Researcher: The target is a DUF7455 domain-containing protein from Micrococcales: MPTTDSKTSEVQSTERQLTLSDRCDACGAAAYVHATLSSTGLDLMFCGHHANRVEANLLPQSSRWVDDRHLLTDGPA

The starting nanobody, numbered sequentially along its chain, is: QVQLQESGGGLVQTGGSLRLSCKASGRTSSIRSTAWSRQAPGKQREFVASIRSSGRYRYYSGSVKGRFTVSRDNAKETVYLQMNDLKPEDSAVYYCAAYIGSDDYYDGSPNYYWGRGTQVTVSS

Modeller: All structures and binding outcomes here are computer predictions, not measurements.

Researcher: Does the binder gain or lose affinity with D to N at position 107, in CDR3?

Modeller: Neither, by prediction. The substitution removes a negative charge, but neither version settles into a reliable pose, so the starting design stays.

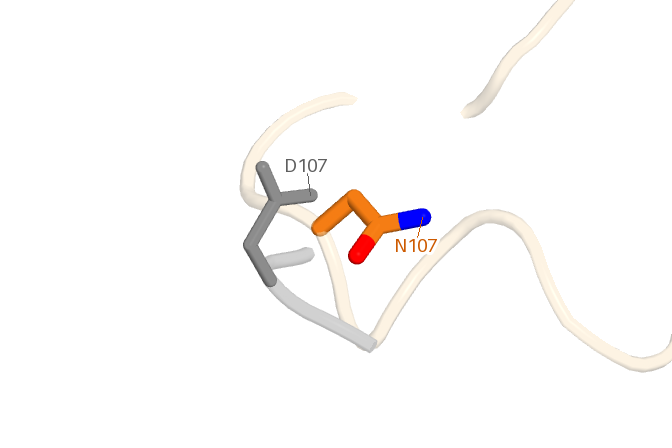
D to N at position 107, with no target residue near enough to draw; close-ups show old side chains in gray, new ones in orange and target residues in blue. These views use one predicted model apiece and draw its polar contacts as dashes; some don't hold up in repeat predictions, and the text doesn't count them.

Researcher: Does P to R at position 110, also in CDR3, impair binding?

Modeller: No, predicted binding is about unchanged. A flexible, charged side chain replaces a rigid ring, but the pose remains uncertain and P110 stays.

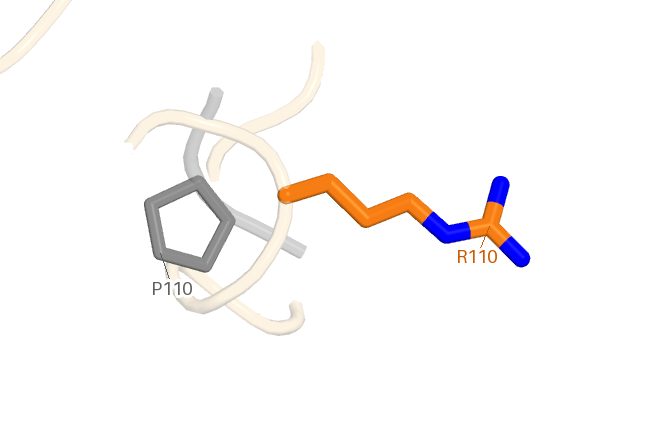
P to R at position 110, with no target residue near enough to draw.

Researcher: With S to D at position 33 in CDR1 and S to N at position 102 in CDR3, does it bind more tightly?

Modeller: No, about as tightly in the model. There is still no dependable pose to interpret, and neither substitution is kept.

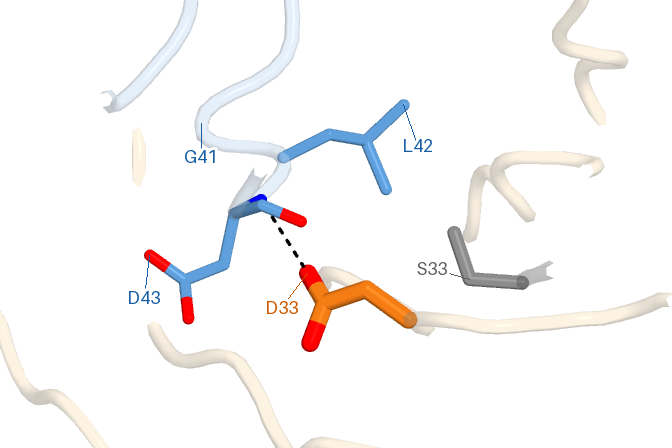
S to D at position 33, with target G41, L42 and D43.

Researcher: Should R to K at position 56 with Y to F at position 59, both in CDR2, bind worse?

Modeller: No, it is predicted to bind better, and a credible pose appears. Binder K56 forms a salt bridge with D22 in a target loop, while F59 rests against D43 on a target strand. This step cannot divide the credit, and both enter the best design so far.

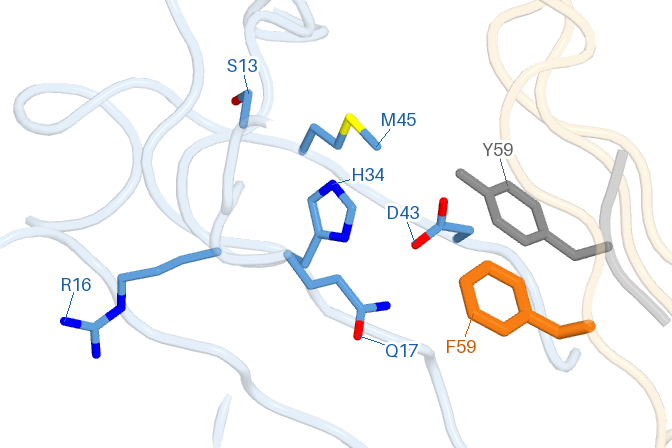
Y to F at position 59, with target residues including H34, D43 and M45.

Researcher: Which way does binding move with I to L at position 100, D to S at position 103 and Y to I at position 112, all in CDR3?

Modeller: Sharply upward in the prediction, and all three are carried forward. Binder I112 keeps the tyrosine's contact with target L42 but leaves T40, which framework F47 now meets. Binder K56 gains a hydrogen bond to target S21, while binder Y105 leaves target A26. Position 100 has no stable contact either way, and position 103 stops grazing A26. Removing an acid near an acidic target may help, but no substitution is isolated.

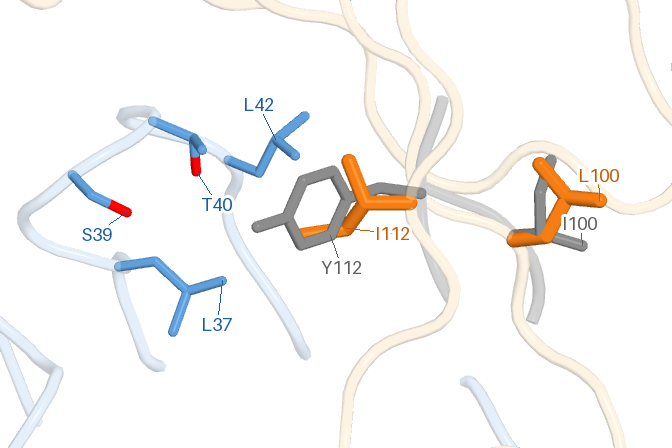
Y to I at position 112 and I to L at position 100, with target L37, S39, T40 and L42.

Researcher: Does F to Y at position 59 gain or lose affinity against the best design so far?

Modeller: It loses predicted affinity. Binder F59 lies against target H34, D43 and R64. Tyrosine keeps D43 and hydrogen-bonds to R64, but gives up packing on H34 and R64. The new bond apparently does not repay that loss, so F59 stays.

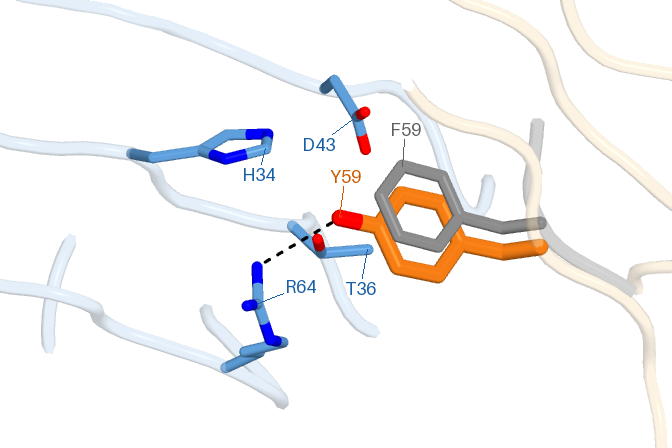
F to Y at position 59, with target H34, T36, D43 and R64.

Researcher: Does Y to L at position 57, in CDR2, impair binding?

Modeller: Yes, predicted binding is badly impaired. Binder Y57 hydrogen-bonds to target D22 and packs against D22, H34 and M45, whereas leucine meets only R16. Elsewhere, new hydrogen bonds form to target D25 and D43, but packing on T40 and D43 and a bond to G41 are lost. Both ring and hydroxyl probably matter, and Y57 stays.

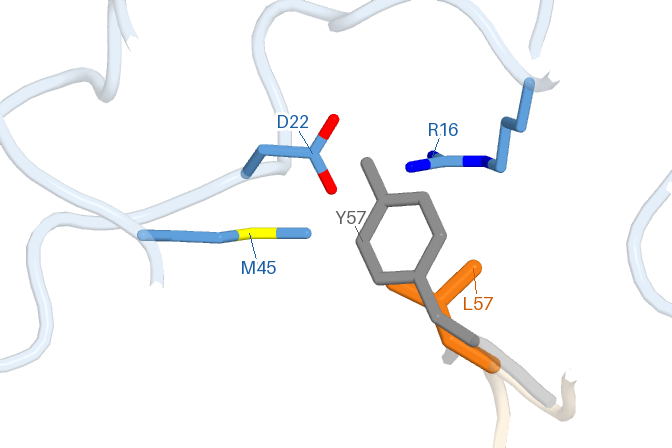
Y to L at position 57, with target R16, D22 and M45.

Researcher: Does it bind more tightly with A to V at position 35, R to H at position 52 and I to G at position 112?

Modeller: No, far less tightly by prediction, with no reliable pose, so all are dropped. Binder A35 in CDR1 and I112 had both touched target L42. Binder R52 in CDR2 had formed salt bridges with target D25 and D43, which a shorter, mostly neutral histidine would struggle to replace. Any of the three could be responsible.

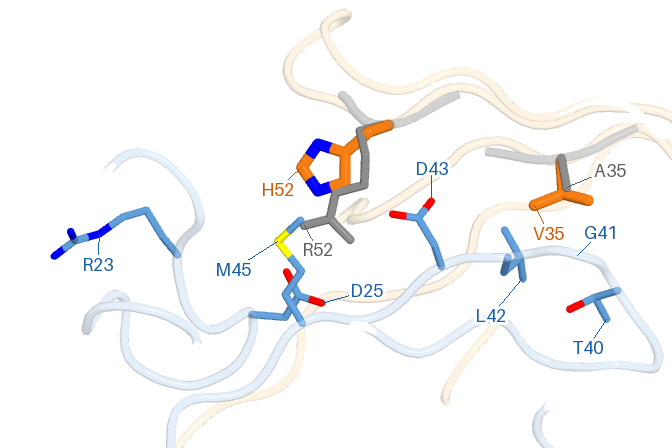
R to H at position 52 and A to V at position 35, with target residues including D25, L42 and D43.

Researcher: Should S to Q at position 33 bind worse?

Modeller: Yes, much worse in the model, and the pose becomes uncertain. Binder S33 sits against target D43 and hydrogen-bonds to its backbone. Glutamine is probably too long for such a close approach, so serine stays.

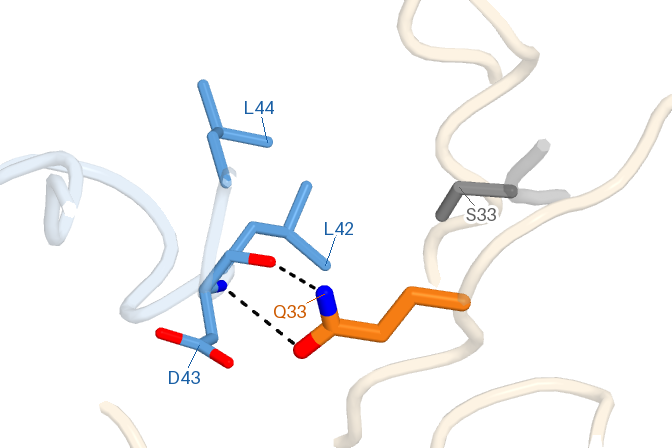
S to Q at position 33, with target L42, D43 and L44.

Researcher: Which way does binding move with F to Y at position 59, S to R at position 103 and S to E at position 109?

Modeller: Downward, as computed, so none is kept. In CDR3, R103 brushes target A26 and C27, and E109 hydrogen-bonds to target Q61 where serine grazed N57. Binder Y59, however, holds none of phenylalanine's contacts. That substitution is unfavorable alone and may explain the decline.

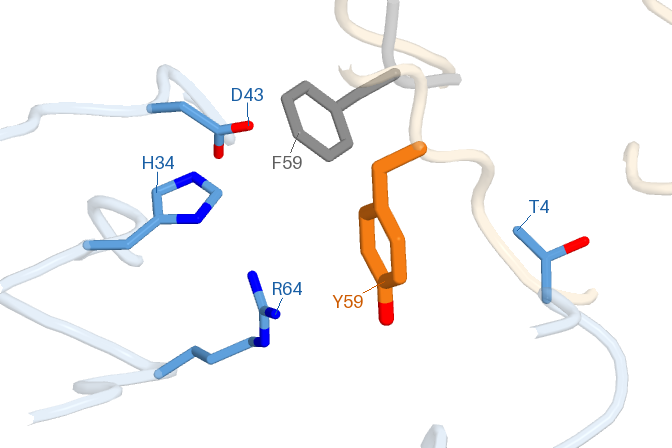
F to Y at position 59, with target T4, H34, D43 and R64.

Researcher: Does G to V at position 108, in CDR3, gain or lose affinity?

Modeller: Neither, in the prediction. Valine trades glycine's backbone hydrogen bond with target N57 for packing on target L44 and L58. Meanwhile binder P110 loses L58, and binder Y99 loses its bond to target D25. Gains and losses seem to cancel, and G108 stays.

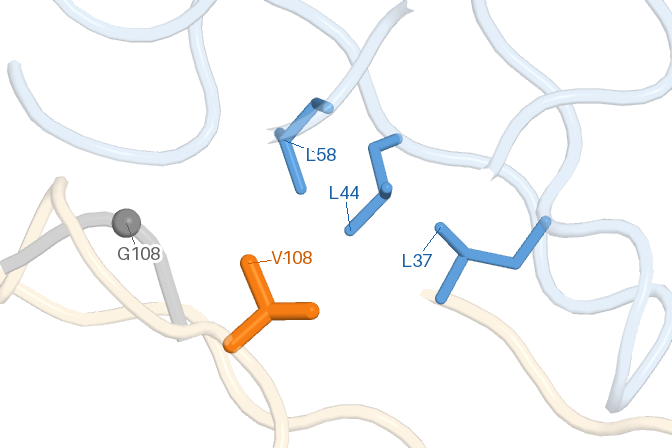
G to V at position 108, with target L37, L44 and L58.

Researcher: Is binding impaired by S to P at position 33, P to I at position 110 and I to L at position 112?

Modeller: Yes, severely in the model, and the binder shifts on the target. Binder P33 meets target D25 and L44 but lacks serine's bond to the D43 backbone. Binder I110 moves from target L44 to F46 and V54 while keeping L58, and L112 only skims L37, L42 and L44. Contacts with target T19 and T40 also go, though one forms with S21. The blame cannot be assigned, and all three are dropped.

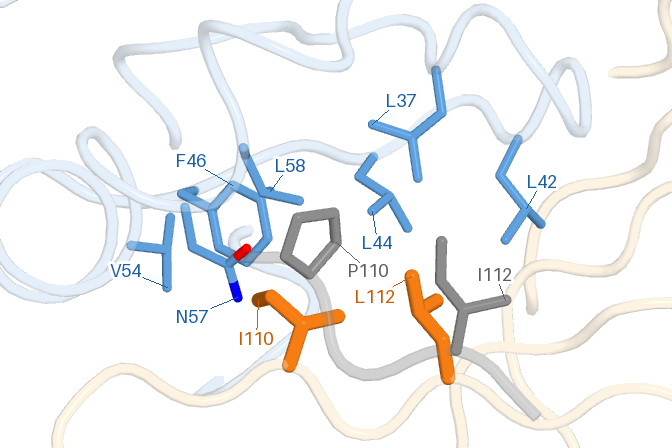
P to I at position 110 and I to L at position 112, with target residues including L42, L44, F46, V54 and L58.

Researcher: Does P to L at position 110 bind more tightly?

Modeller: Yes, it is predicted to, and this becomes the best design so far. Proline touches L44 on a target strand and L58 on a target helix. Leucine keeps both and reaches L37, plausibly filling this hydrophobic patch more fully. Binder R32 also gains a hydrogen bond to the target D25 backbone, and the backbone of binder D107 gains one to target N57.

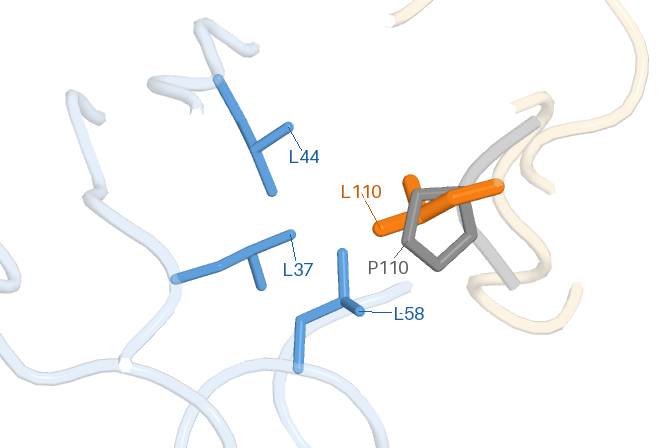
P to L at position 110, with target L37, L44 and L58.

Researcher: Should R to E at position 52 with L to Y at position 110 bind worse?

Modeller: Yes, far worse by prediction, with no dependable pose. Glutamate puts a negative charge where arginine paired with target D25 and D43, and tyrosine may be too bulky among the target's leucines. Either could be at fault, and neither is kept.

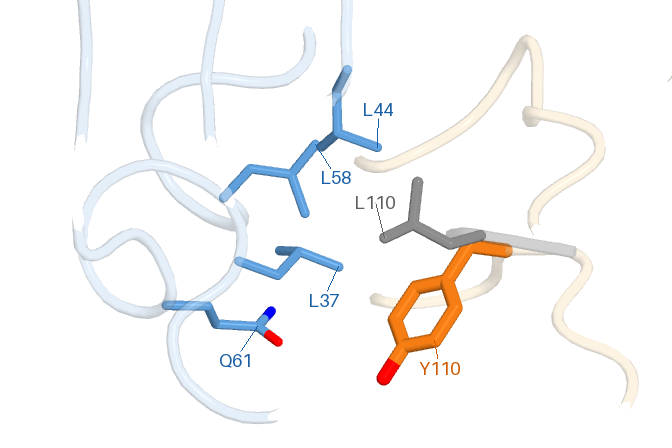
L to Y at position 110, with target L37, L44, L58 and Q61.

Researcher: Which way does binding move with G to A at position 101, in CDR3?

Modeller: Upward in the model, so A101 joins the best design so far. Both residues only graze target D25. Binder S33 gains packing on target L42, while binder R32 loses its bond to the D25 backbone. These contacts do not clearly explain the gain; alanine may steady the loop.

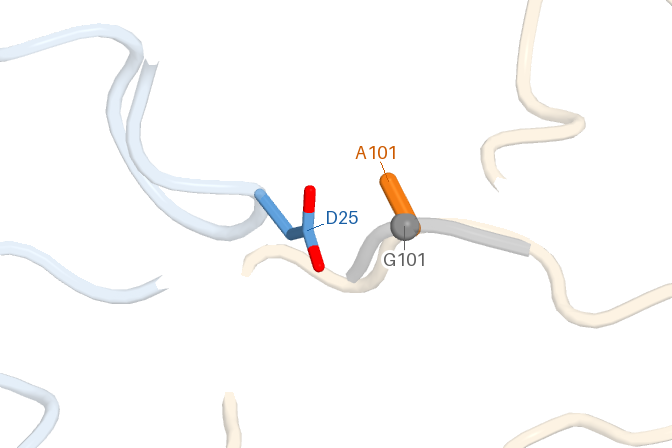
G to A at position 101, with target D25.

Researcher: Is affinity gained or lost with I to R at position 51 and R to V at position 52, in CDR2?

Modeller: Much predicted affinity is lost, and both are dropped. Binder V52 still touches target D43, but arginine's salt bridges, its bond to the D43 backbone and its packing on M45 vanish. Binder R51, like isoleucine, hardly reaches D43, so the relocated charge seems no replacement. Other contacts reshuffle, with gains at target D22 and D43 and losses at T40 and N57.

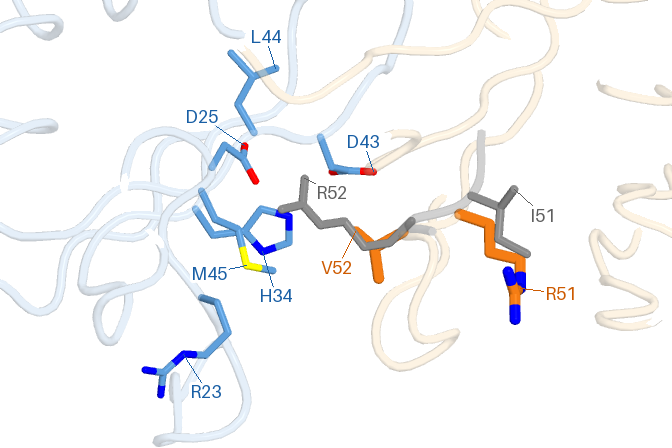
R to V at position 52 and I to R at position 51, with target residues including D25, D43 and M45.

Researcher: Do K to R at position 56 and L to M at position 110 impair binding?

Modeller: Yes, heavily by prediction, though both look conservative. Binder R56 keeps the salt bridge to target D22 but loses lysine's hydrogen bonds to T19 and S21. Binder M110 holds target L37 but releases L44 and L58. Shape seems to matter beyond charge or greasiness, though the effects cannot be separated. Neither is kept.

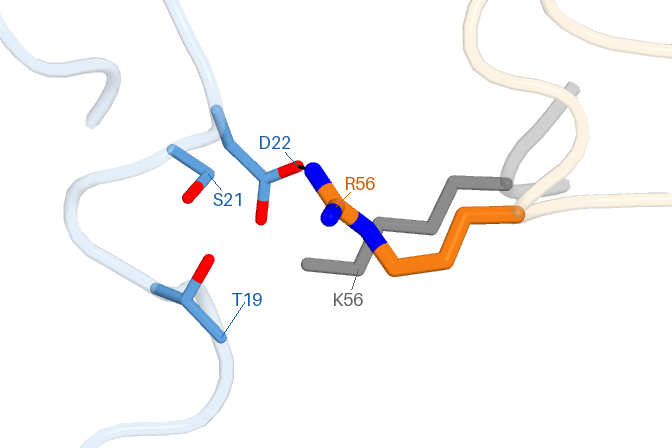
K to R at position 56, with target T19, S21 and D22.

Researcher: Does it bind more tightly with S to D at position 33 and Y to N at position 99?

Modeller: No, much less tightly in the model, and no reliable pose remains. Aspartate would face target D43, to which serine hydrogen-bonds, and probably repel it. In CDR3, asparagine removes the tyrosine that bonds to target D25 and covers L42 and L44. Either could be costly, and both are dropped.

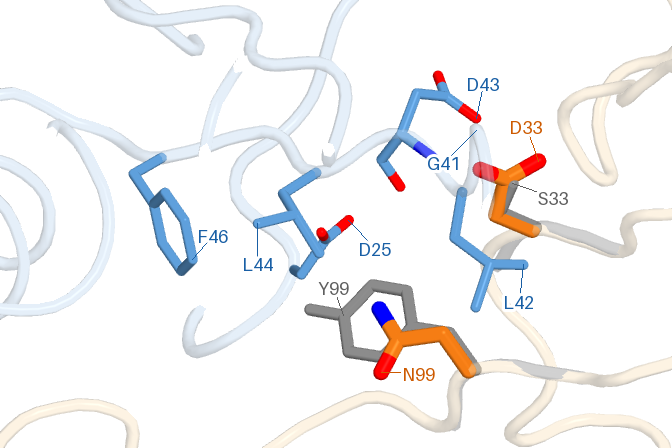
Y to N at position 99 and S to D at position 33, with target residues including D25, L42, D43 and L44.

Researcher: Should D to Y at position 107 bind worse?

Modeller: No, it is expected to bind about the same. Binder D107 bonds to target N57 through its backbone, and tyrosine makes no lasting contact, so that bond appears dispensable. D107 stays.

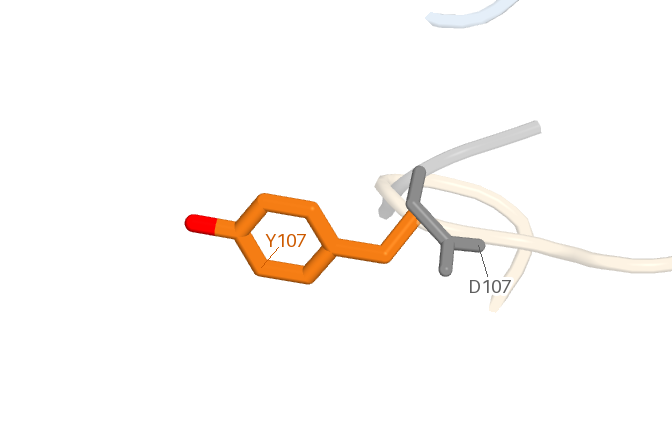
D to Y at position 107, with no target residue near enough to draw.

Researcher: Which design is best overall?

Modeller: The one carrying K56, F59, L100, A101, S103, L110 and I112. It has a confident modelled interface and is predicted to bind far better than the start: QVQLQESGGGLVQTGGSLRLSCKASGRTSSIRSTAWSRQAPGKQREFVASIRSSGKYRFYSGSVKGRFTVSRDNAKETVYLQMNDLKPEDSAVYYCAAYLASSDYYDGSLNIYWGRGTQVTVSS

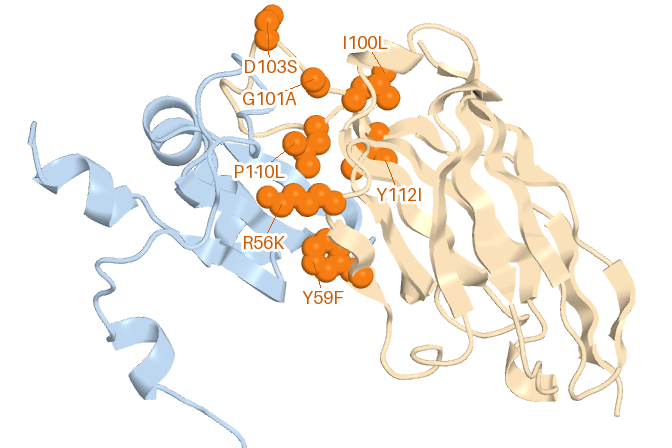
The final complex, with the target pale blue, the binder pale orange and side chains that differ from the start as orange spheres.

Researcher: What does this target want from a binder?

Modeller: The predictions favor positive charges well placed against its acids: binder R52 between target D25 and D43, and K56 by D22, T19 and S21. They favor a small, polar S33 against the target's D43 strand, and aromatic rings at binder Y57 and F59 around target H34, with a hydroxyl at 57 but none at 59.

The target's hydrophobic face takes binder L110 on L37, L44 and L58, with A35 and I112 on L42, Y99 across L42, L44 and D25, and Y105 on F46 and V54. Framework F47 and W114 cover target T40. Alanine is preferred to glycine at binder position 101, while 107 and 108 tolerate the changes tried.

The predictions argue against a long side chain at 33 or leucine at 57. On evidence from combined substitutions, they also disfavor replacing R52 or Y99, or putting acids opposite target D25 and D43.